# Redesigning a minibinder against a Thermotogales GIY-YIG protein

The target is a GIY-YIG domain-containing protein from Thermotogales.

Target sequence: MKGSYILVLELSEDRKIYKWDLKRGLYVYVGSAMNNMEKRIQRHLSSKKKFHWHIDYLLEHATVKYIFMISSNKKIEEEISKQFSKEFSGPKGFGSTDLDVETNLYYIDDFEKFMRLVSEYLNSILH

Starting binder: MSKEEELTKKQKELIERFEKKSKEAFEEAQKTGKPGILVFKLKDKEGNEIEVILILKPDAFEKLQ

Structure prediction before any mutation:
């Protein structure tokens, strides 16, 4: 399967992750894999890995609770991240080196609003 | 109703089902603590198949593979 994915993460206490001071709570991370998304996500869930991405540092302390996998022949990561940026914010520069977004990690203080944004995005690709 | 309008209506109904089923699944997962997997199949406006998989509790991911 190829496309984009959303990780819903829980950080149980305030922590400094890489260079960011993060509050405890729920976060969502947006990523993509055009070769093997299942394997990419399996790597994120693994406790044995080398630190390549900012998400690797966060996952040493945070628990993945929910996973969305969205199949696509094209990278939709930036579009999904822009949808979340309308209502949520996160650490500037997290994971987004080649995208026109400030971050790919968003602090979620309203889970129903998060779900509404996911649904709005899915509805938008029907237009 | 044209064929294109009928397909768009069917896809919007699937999105509404996604919203309802996802909310129910999240509530059930929080109440029971049990893993779950939801699969939704949509088509974009170019006719490409889009599969949306919601995995509740990461240990359910192993059942998908």
């Amino acid at each position: 399967m190829k496309g984009s994915y959303i990780l819903v993460l829980e950080l149980s206490e305030d922590r400094k992750i890489y260079k960011w001071d993060l509050k405890r709570g729920l976060y969502v991370y947006v990523g993509s894999a055009m070769n093997n998304m299942e394997k990419r996500i399996q790597r994120h869930l693994s406790s044995k890995k080398k630190f390549h991405w900012h998400i690797d540092y966060l996952l040493e302390h945070a628990t993945v609770k929910y996973i969305f996998m969205i199949s696509s022949n094209k990278k939709i990561e930036e579009e999904i991240s822009k949808q979340f940026s309308k209502e949520f914010s996160g650490p500037k520069g997290f994971g987004s080196t080649d995208l026109d977004v400030e971050t790919n990690l968003y602090y979620i203080d309203d889970f129903e609003k998060f779900m509404r944004l996911v649904s709005e995005y899915l509805n938008s690709i029907l237009h | 109703m044209s064929k294109e309008e009928e397909l768009t209506k069917k896809q919007k109904e699937l999105i509404e089902r996604f919203e309802k089923k996802s909310k129910e699944a999240f509530e059930e997962a929080q109440k029971t603590g049990k893993p779950g997997i939801l699969v939704f199949k949509l088509k974009d406006k170019e006719g490409n198949e889009i599969e949306v998989i919601l995995i509740l509790k990461p240990d359910a991911f192993e059942k998908l593979q």

Every structure and outcome here is predicted by a model, and no binding was measured.

## Step 1: K12D, I50Q, I53P, L54F

Binder K12 has no steady partner. On the binder's second strand, I50 rests on target I125, I53 touches target M1 and pairs backbones with M69, and L54 meets target F68.

The variant ranks far worse, and the start remains the working design. The model cannot place it reliably. Proline is a natural suspect, lacking the amide hydrogen used in strand pairing.

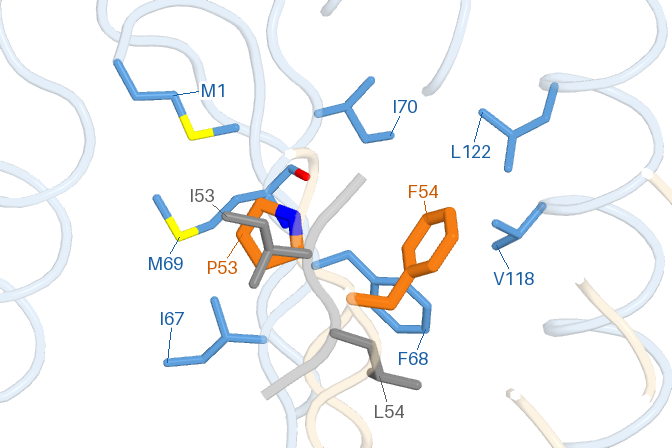
L54F and I53P laid onto the earlier pose near target M1, F68 and M69, with old side chains gray, new ones orange and target residues blue. Only one of the repeated predictions is pictured each time, with dashes for its possible hydrogen bonds; the text follows the consensus of the predictions, so the two can differ.

## Step 2: Q30N, L54H, P58L

Binder Q30 grazes target Y66, L54 lies against target F68, and P58, in the second helix, nestles against target L45, V64 and K65.

By the score this is far inferior, with no dependable pose. Histidine brings polarity to a greasy contact, and leucine may not fit the proline's niche.

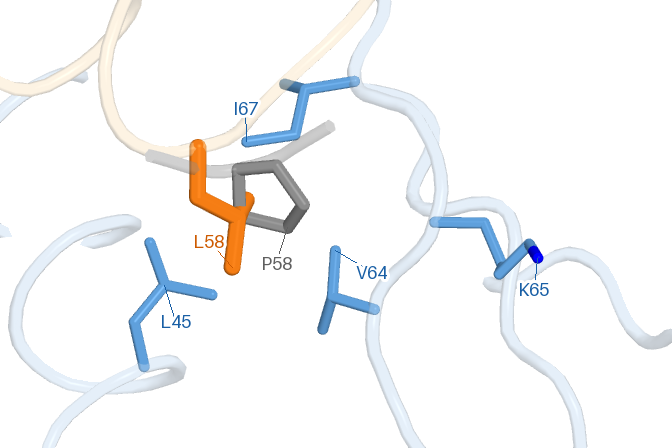
P58L beside target L45, V64, K65 and I67.

## Step 3: I15V, I50E, I53Q

I15, in the binder's first helix, touches target L122, N123 and L126, while I50 and I53 cover target I125 and M1.

The model finds binding much less likely. V15 shifts to target S119, E120 and N123, E50 moves to target S72, and Q53 retains only its backbone bond. Abandoning those hydrophobic partners probably costs a good deal.

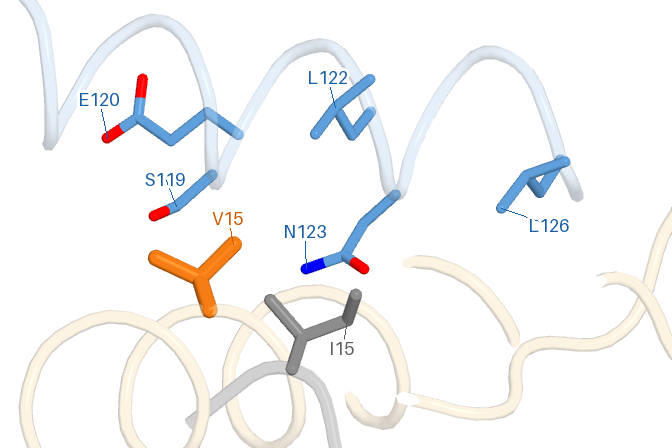
I15V among target S119, E120, L122, N123 and L126.

## Step 4: E19R, K23R, F26E, K43Q

Binder E19 hydrogen-bonds to target S119, and F26 sits among target Y66, F68, F111 and M115. Binder K23 and K43 only brush target E112 and L126, respectively.

This ranks much worse, and its placement is uncertain. A carboxylate in that aromatic cluster seems the likeliest trouble.

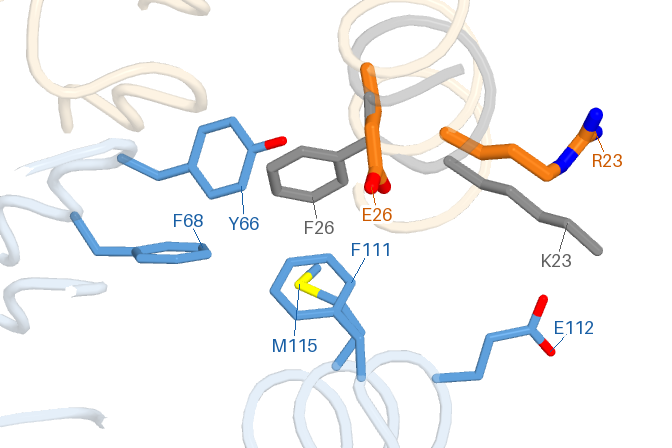
F26E and K23R laid onto the earlier pose by target Y66, F68, F111, E112 and M115.

## Step 5: K12S, K23H, F26Q, Q65Y

Binder K12 is free, K23 skims target E112, F26 occupies the aromatic cluster, and Q65 lightly touches target E38 and Q42.

The result is greatly inferior by the score. S12, H23 and Y65 gain hydrogen bonds to target H127, E112 and Q42, respectively, but Q26 loses target F68 and M115. New polar contacts apparently cannot repay lost hydrophobic packing.

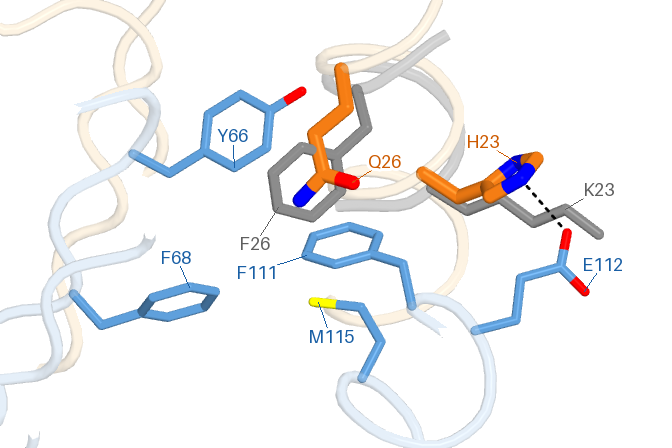
F26Q and K23H with target Y66, F68, F111, E112 and M115.

## Step 6: F18W, E19V, I50S, I53M

Binder F18 leans on target M115, V118 and L122, and E19 bonds to target S119. I50 and I53 contact target I125 and M1.

Predicted binding becomes far less likely, and no clear pose emerges. Tryptophan may crowd the target helix, while valine cannot make E19's hydrogen bond.

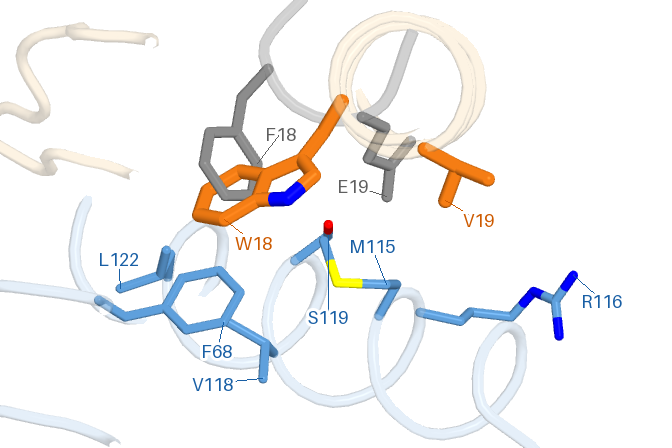
F18W and E19V facing target M115, V118, S119 and L122.

## Step 7: S22Q, E51I, Q65L

Binder S22 barely reaches target M115, and Q65 grazes target E38 and Q42. E51 touches target M1 and makes backbone hydrogen bonds with S71.

The ranking drops steeply, with no trustworthy pose. Glutamine might be too long at position 22, but the contacts offer no clear explanation.

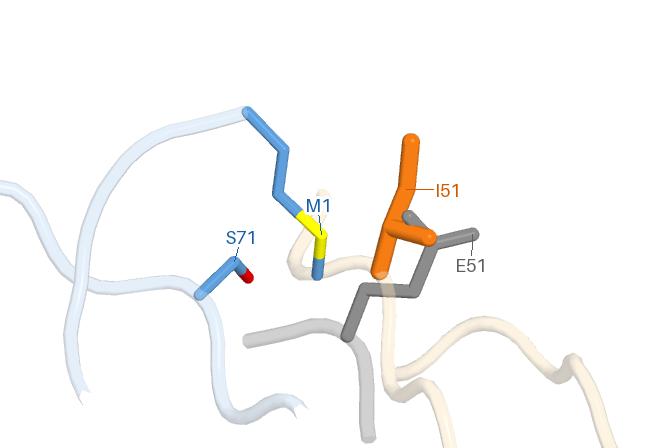
E51I laid onto the earlier pose near target M1 and S71.

## Step 8: Q11W, F18W, F26Y, I55W

Binder Q11 touches target L126, F18 and F26 flank target M115, and I55 both pairs with and rests on target I67.

By the model, this is much less likely to bind. It finds no settled position, plausibly because enlarging all these side chains overfills the interface.

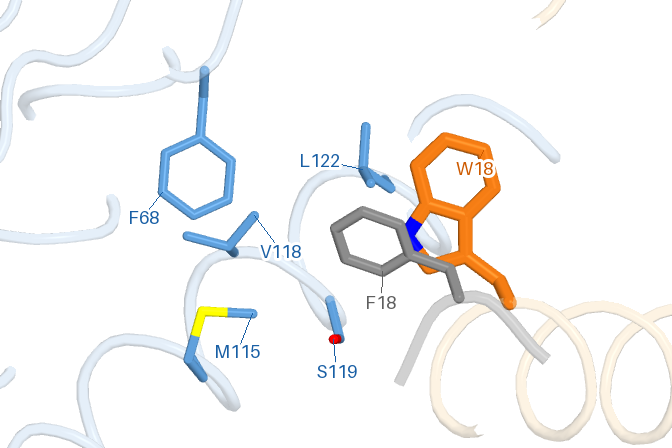
F18W laid onto the earlier pose against target M115, V118 and L122.

## Step 9: F26L, K45L, E51R

Binder F26 fills the aromatic cluster and E51 pairs with target S71. K45, in a loop, bonds to the backbone of target I125 and lies against H127.

The score rates this far inferior, and the pose is unresolved. Leucine may be a poor substitute for the flat ring at 26, though no swap is isolated.

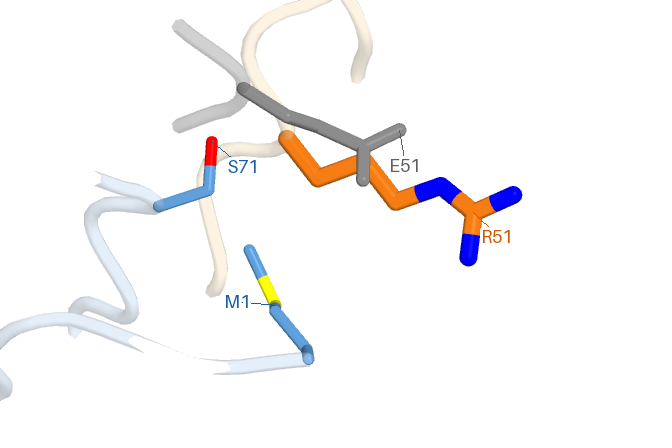
E51R laid onto the earlier pose beside target M1 and S71.

## Step 10: F18Y, F26H, Q30M, K45E

Binder F18 and F26 cover the hydrophobic surface around target M115, Q30 skims target Y66, and K45 holds target I125 and H127.

This ranks far worse and cannot be positioned with confidence. Both new rings carry polar groups, which may be costly to bury.

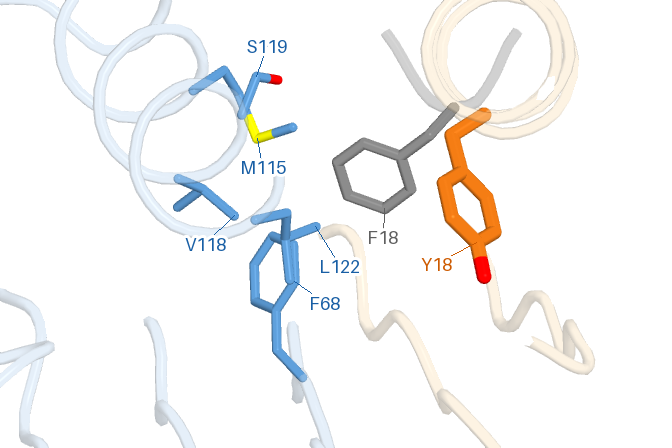
F18Y laid onto the earlier pose near target M115, V118 and L122.

## Step 11: K12R, E46K, N48K, V52T

Of these binder residues, only V52 has steady partners, target I70 and L122.

The variant is inferior by the score. The binder adopts a different pose, with T52 on target I67 and M69 and the other new residues still unengaged. Threonine's hydroxyl may disfavor the original site, although the added positive charge could also matter.

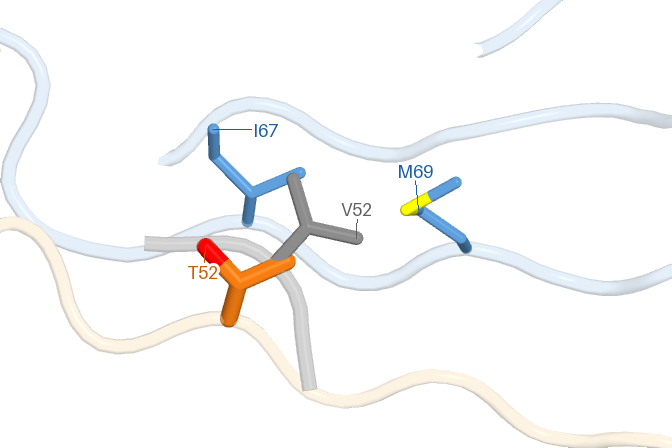
V52T by target I67 and M69, with the old binder laid onto the new pose.

## Step 12: K23E, K45Y, N48L

Binder K23 brushes target E112, K45 engages target I125 and H127, and N48 has no regular partner.

Binding is far less likely, by the model. Y45 keeps the backbone bond but trades H127 for packing against target S124 and I125, and L48 just reaches target N73. E23 loses contact, perhaps repelled by E112, and F26 slips off target F68.

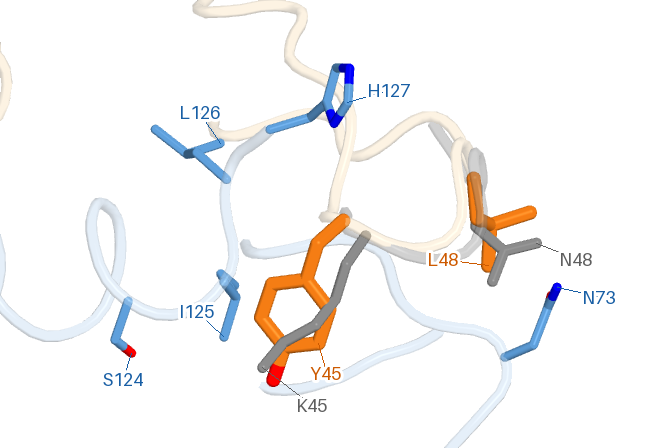
K45Y and N48L near target N73, S124, I125 and H127.

## Step 13: K43I, N48T, E51R, L56I

Binder K43 grazes target L126, N48 is free, E51 contacts target M1 and S71, and L56 lies on target Y66.

This ranks better and becomes the working design. I43 gains a backbone bond to target H127, T48 brushes target N73, R51 keeps the S71 bonds, and I56 stays on Y66. Binder L42 and K45 pick up target L122 and S124, respectively, while F18 releases target M115 and V118.

Beta-branched residues favor strands, so they may steady the binder's sheet. E51R also appeared in step 9, which suggests its companions were the problem there.

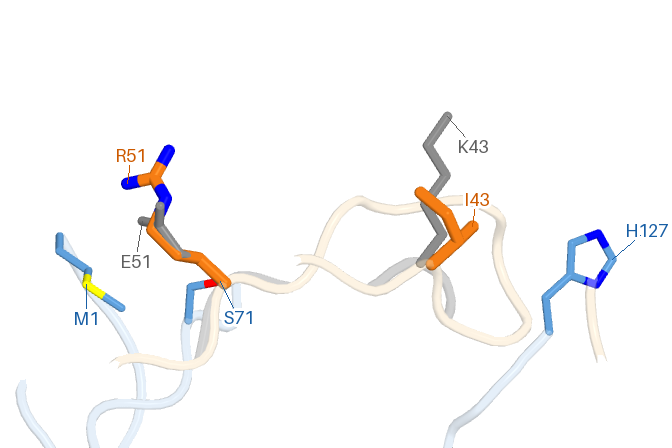
E51R and K43I with target M1, S71 and H127.

## Step 14: L7Q, I50S, V52I, P58L

In the working design, binder L7 touches target H127, I50 target I125, and V52 target L122. P58 sits against target L45, V64 and I67.

The variant is markedly inferior by the score and has no reliable pose. I50S and P58L both recur from earlier losses, hinting that these positions need their original packing.

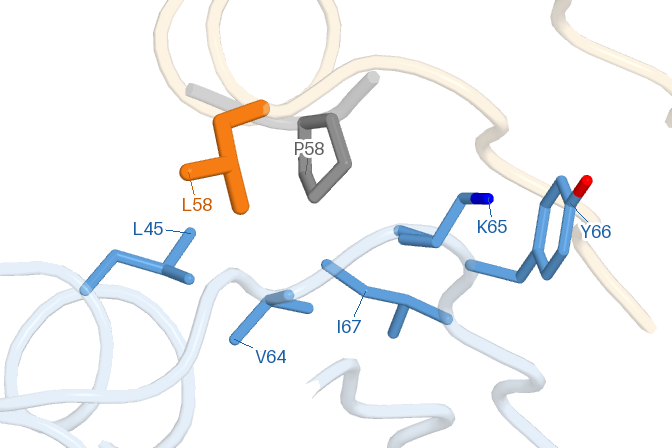
P58L next to target L45, V64 and I67.

## Step 15: F26R, D44E, R51I

Binder F26 contacts target Y66, F111 and M115, D44 skims the target's C-terminus, and R51 pairs with target S71.

It ranks much worse. E44 and I51 preserve their predecessors' contacts, but R26 scarcely reaches Y66, and P58 comes away from its niche. Losing the phenyl ring is the most plausible cause.

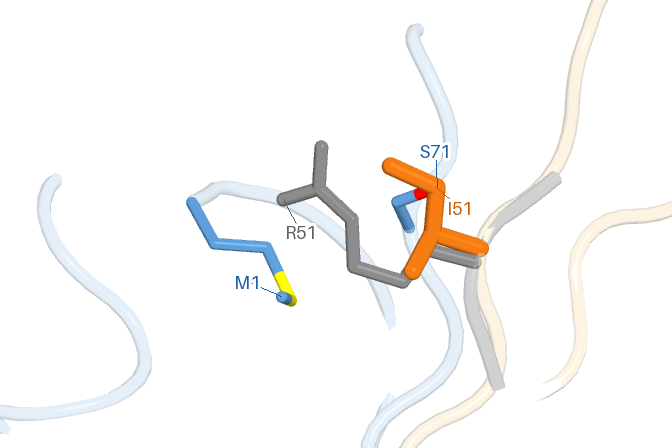
R51I beside target M1 and S71.

## Step 16: K23A, D44Q, E46A

Binder K23 and E46 now form salt bridges with target E112 and K74, respectively, while D44 brushes target I125, L126 and H127.

The model considers binding far less likely and gives no firm pose. Alanine can make neither bridge, which may explain the fall.

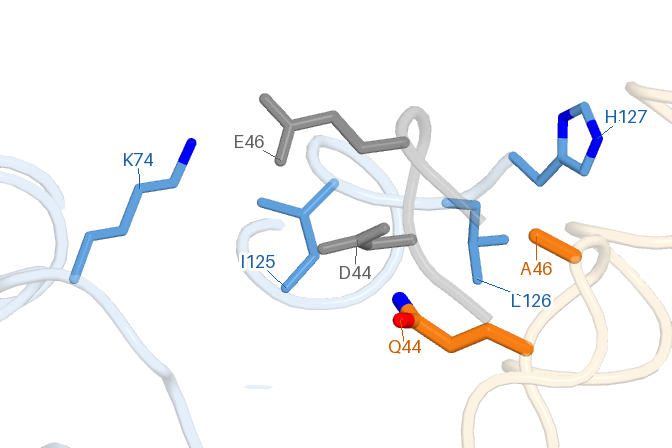
D44Q and E46A laid onto the earlier pose near target K74, I125, L126 and H127.

## Step 17: F40L, E62S, L64Y

Binder F40, in the first strand, and L64, in the second helix, lack steady partners. E62 touches target L45.

By the score this is superior, and the swaps are kept. Y64 settles on target M69, as does I55, while L40 grazes target L122 and S62 makes no steady contact. V52 regains target I70, although F18 leaves target F68 and L122, and I43 loses its H127 bond. Fuller burial of M69 may account for the gain, but Y64 is not tested alone.

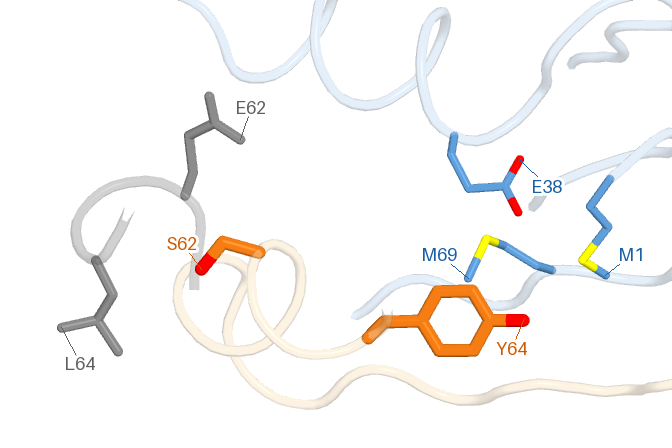
L64Y and E62S near target M1, E38 and M69, with the old binder laid onto the new pose.

## The final design

The best design carries F40L, K43I, N48T, E51R, L56I, E62S and L64Y. It ranks far better than the start, with a confidently predicted interface.

Final sequence: MSKEEELTKKQKELIERFEKKSKEAFEEAQKTGKPGILVLKLIDKEGTEIRVILIIKPDAFSKYQ

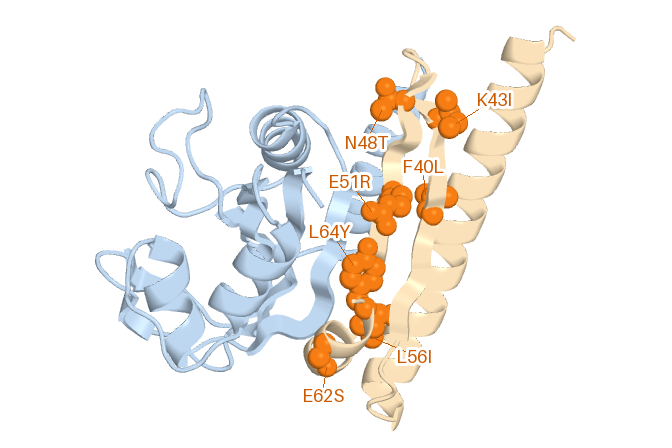
The final complex, with the target pale blue, the binder pale orange and side chains changed from the start as orange spheres.

## What this target wants

The predictions favor a binder strand whose backbone pairs with target K65, I67, M69 and S71, through binder positions 57, 55, 53 and 51. Hydrophobic side chains at 50 and 52 through 56 cover target I125, I70, M69, F68, I67 and Y66.

On one side, the model prefers phenylalanine at binder 26, against target Y66, F111 and M115, and isoleucine at 15, against target L122 and L126. On the other, binder P58 fits by target L45 and V64, while aromatic F61 and Y64 cover target M69. At the polar rim, the favored design retains binder E19 by target S119, K23 by E112 and K45 by H127.

The predictions argue against proline in the pairing strand, polar residues at 50 or 52, bulkier rings at 18, and replacing F26 or P58. Because the swaps always come in groups, each of these preferences is an inference.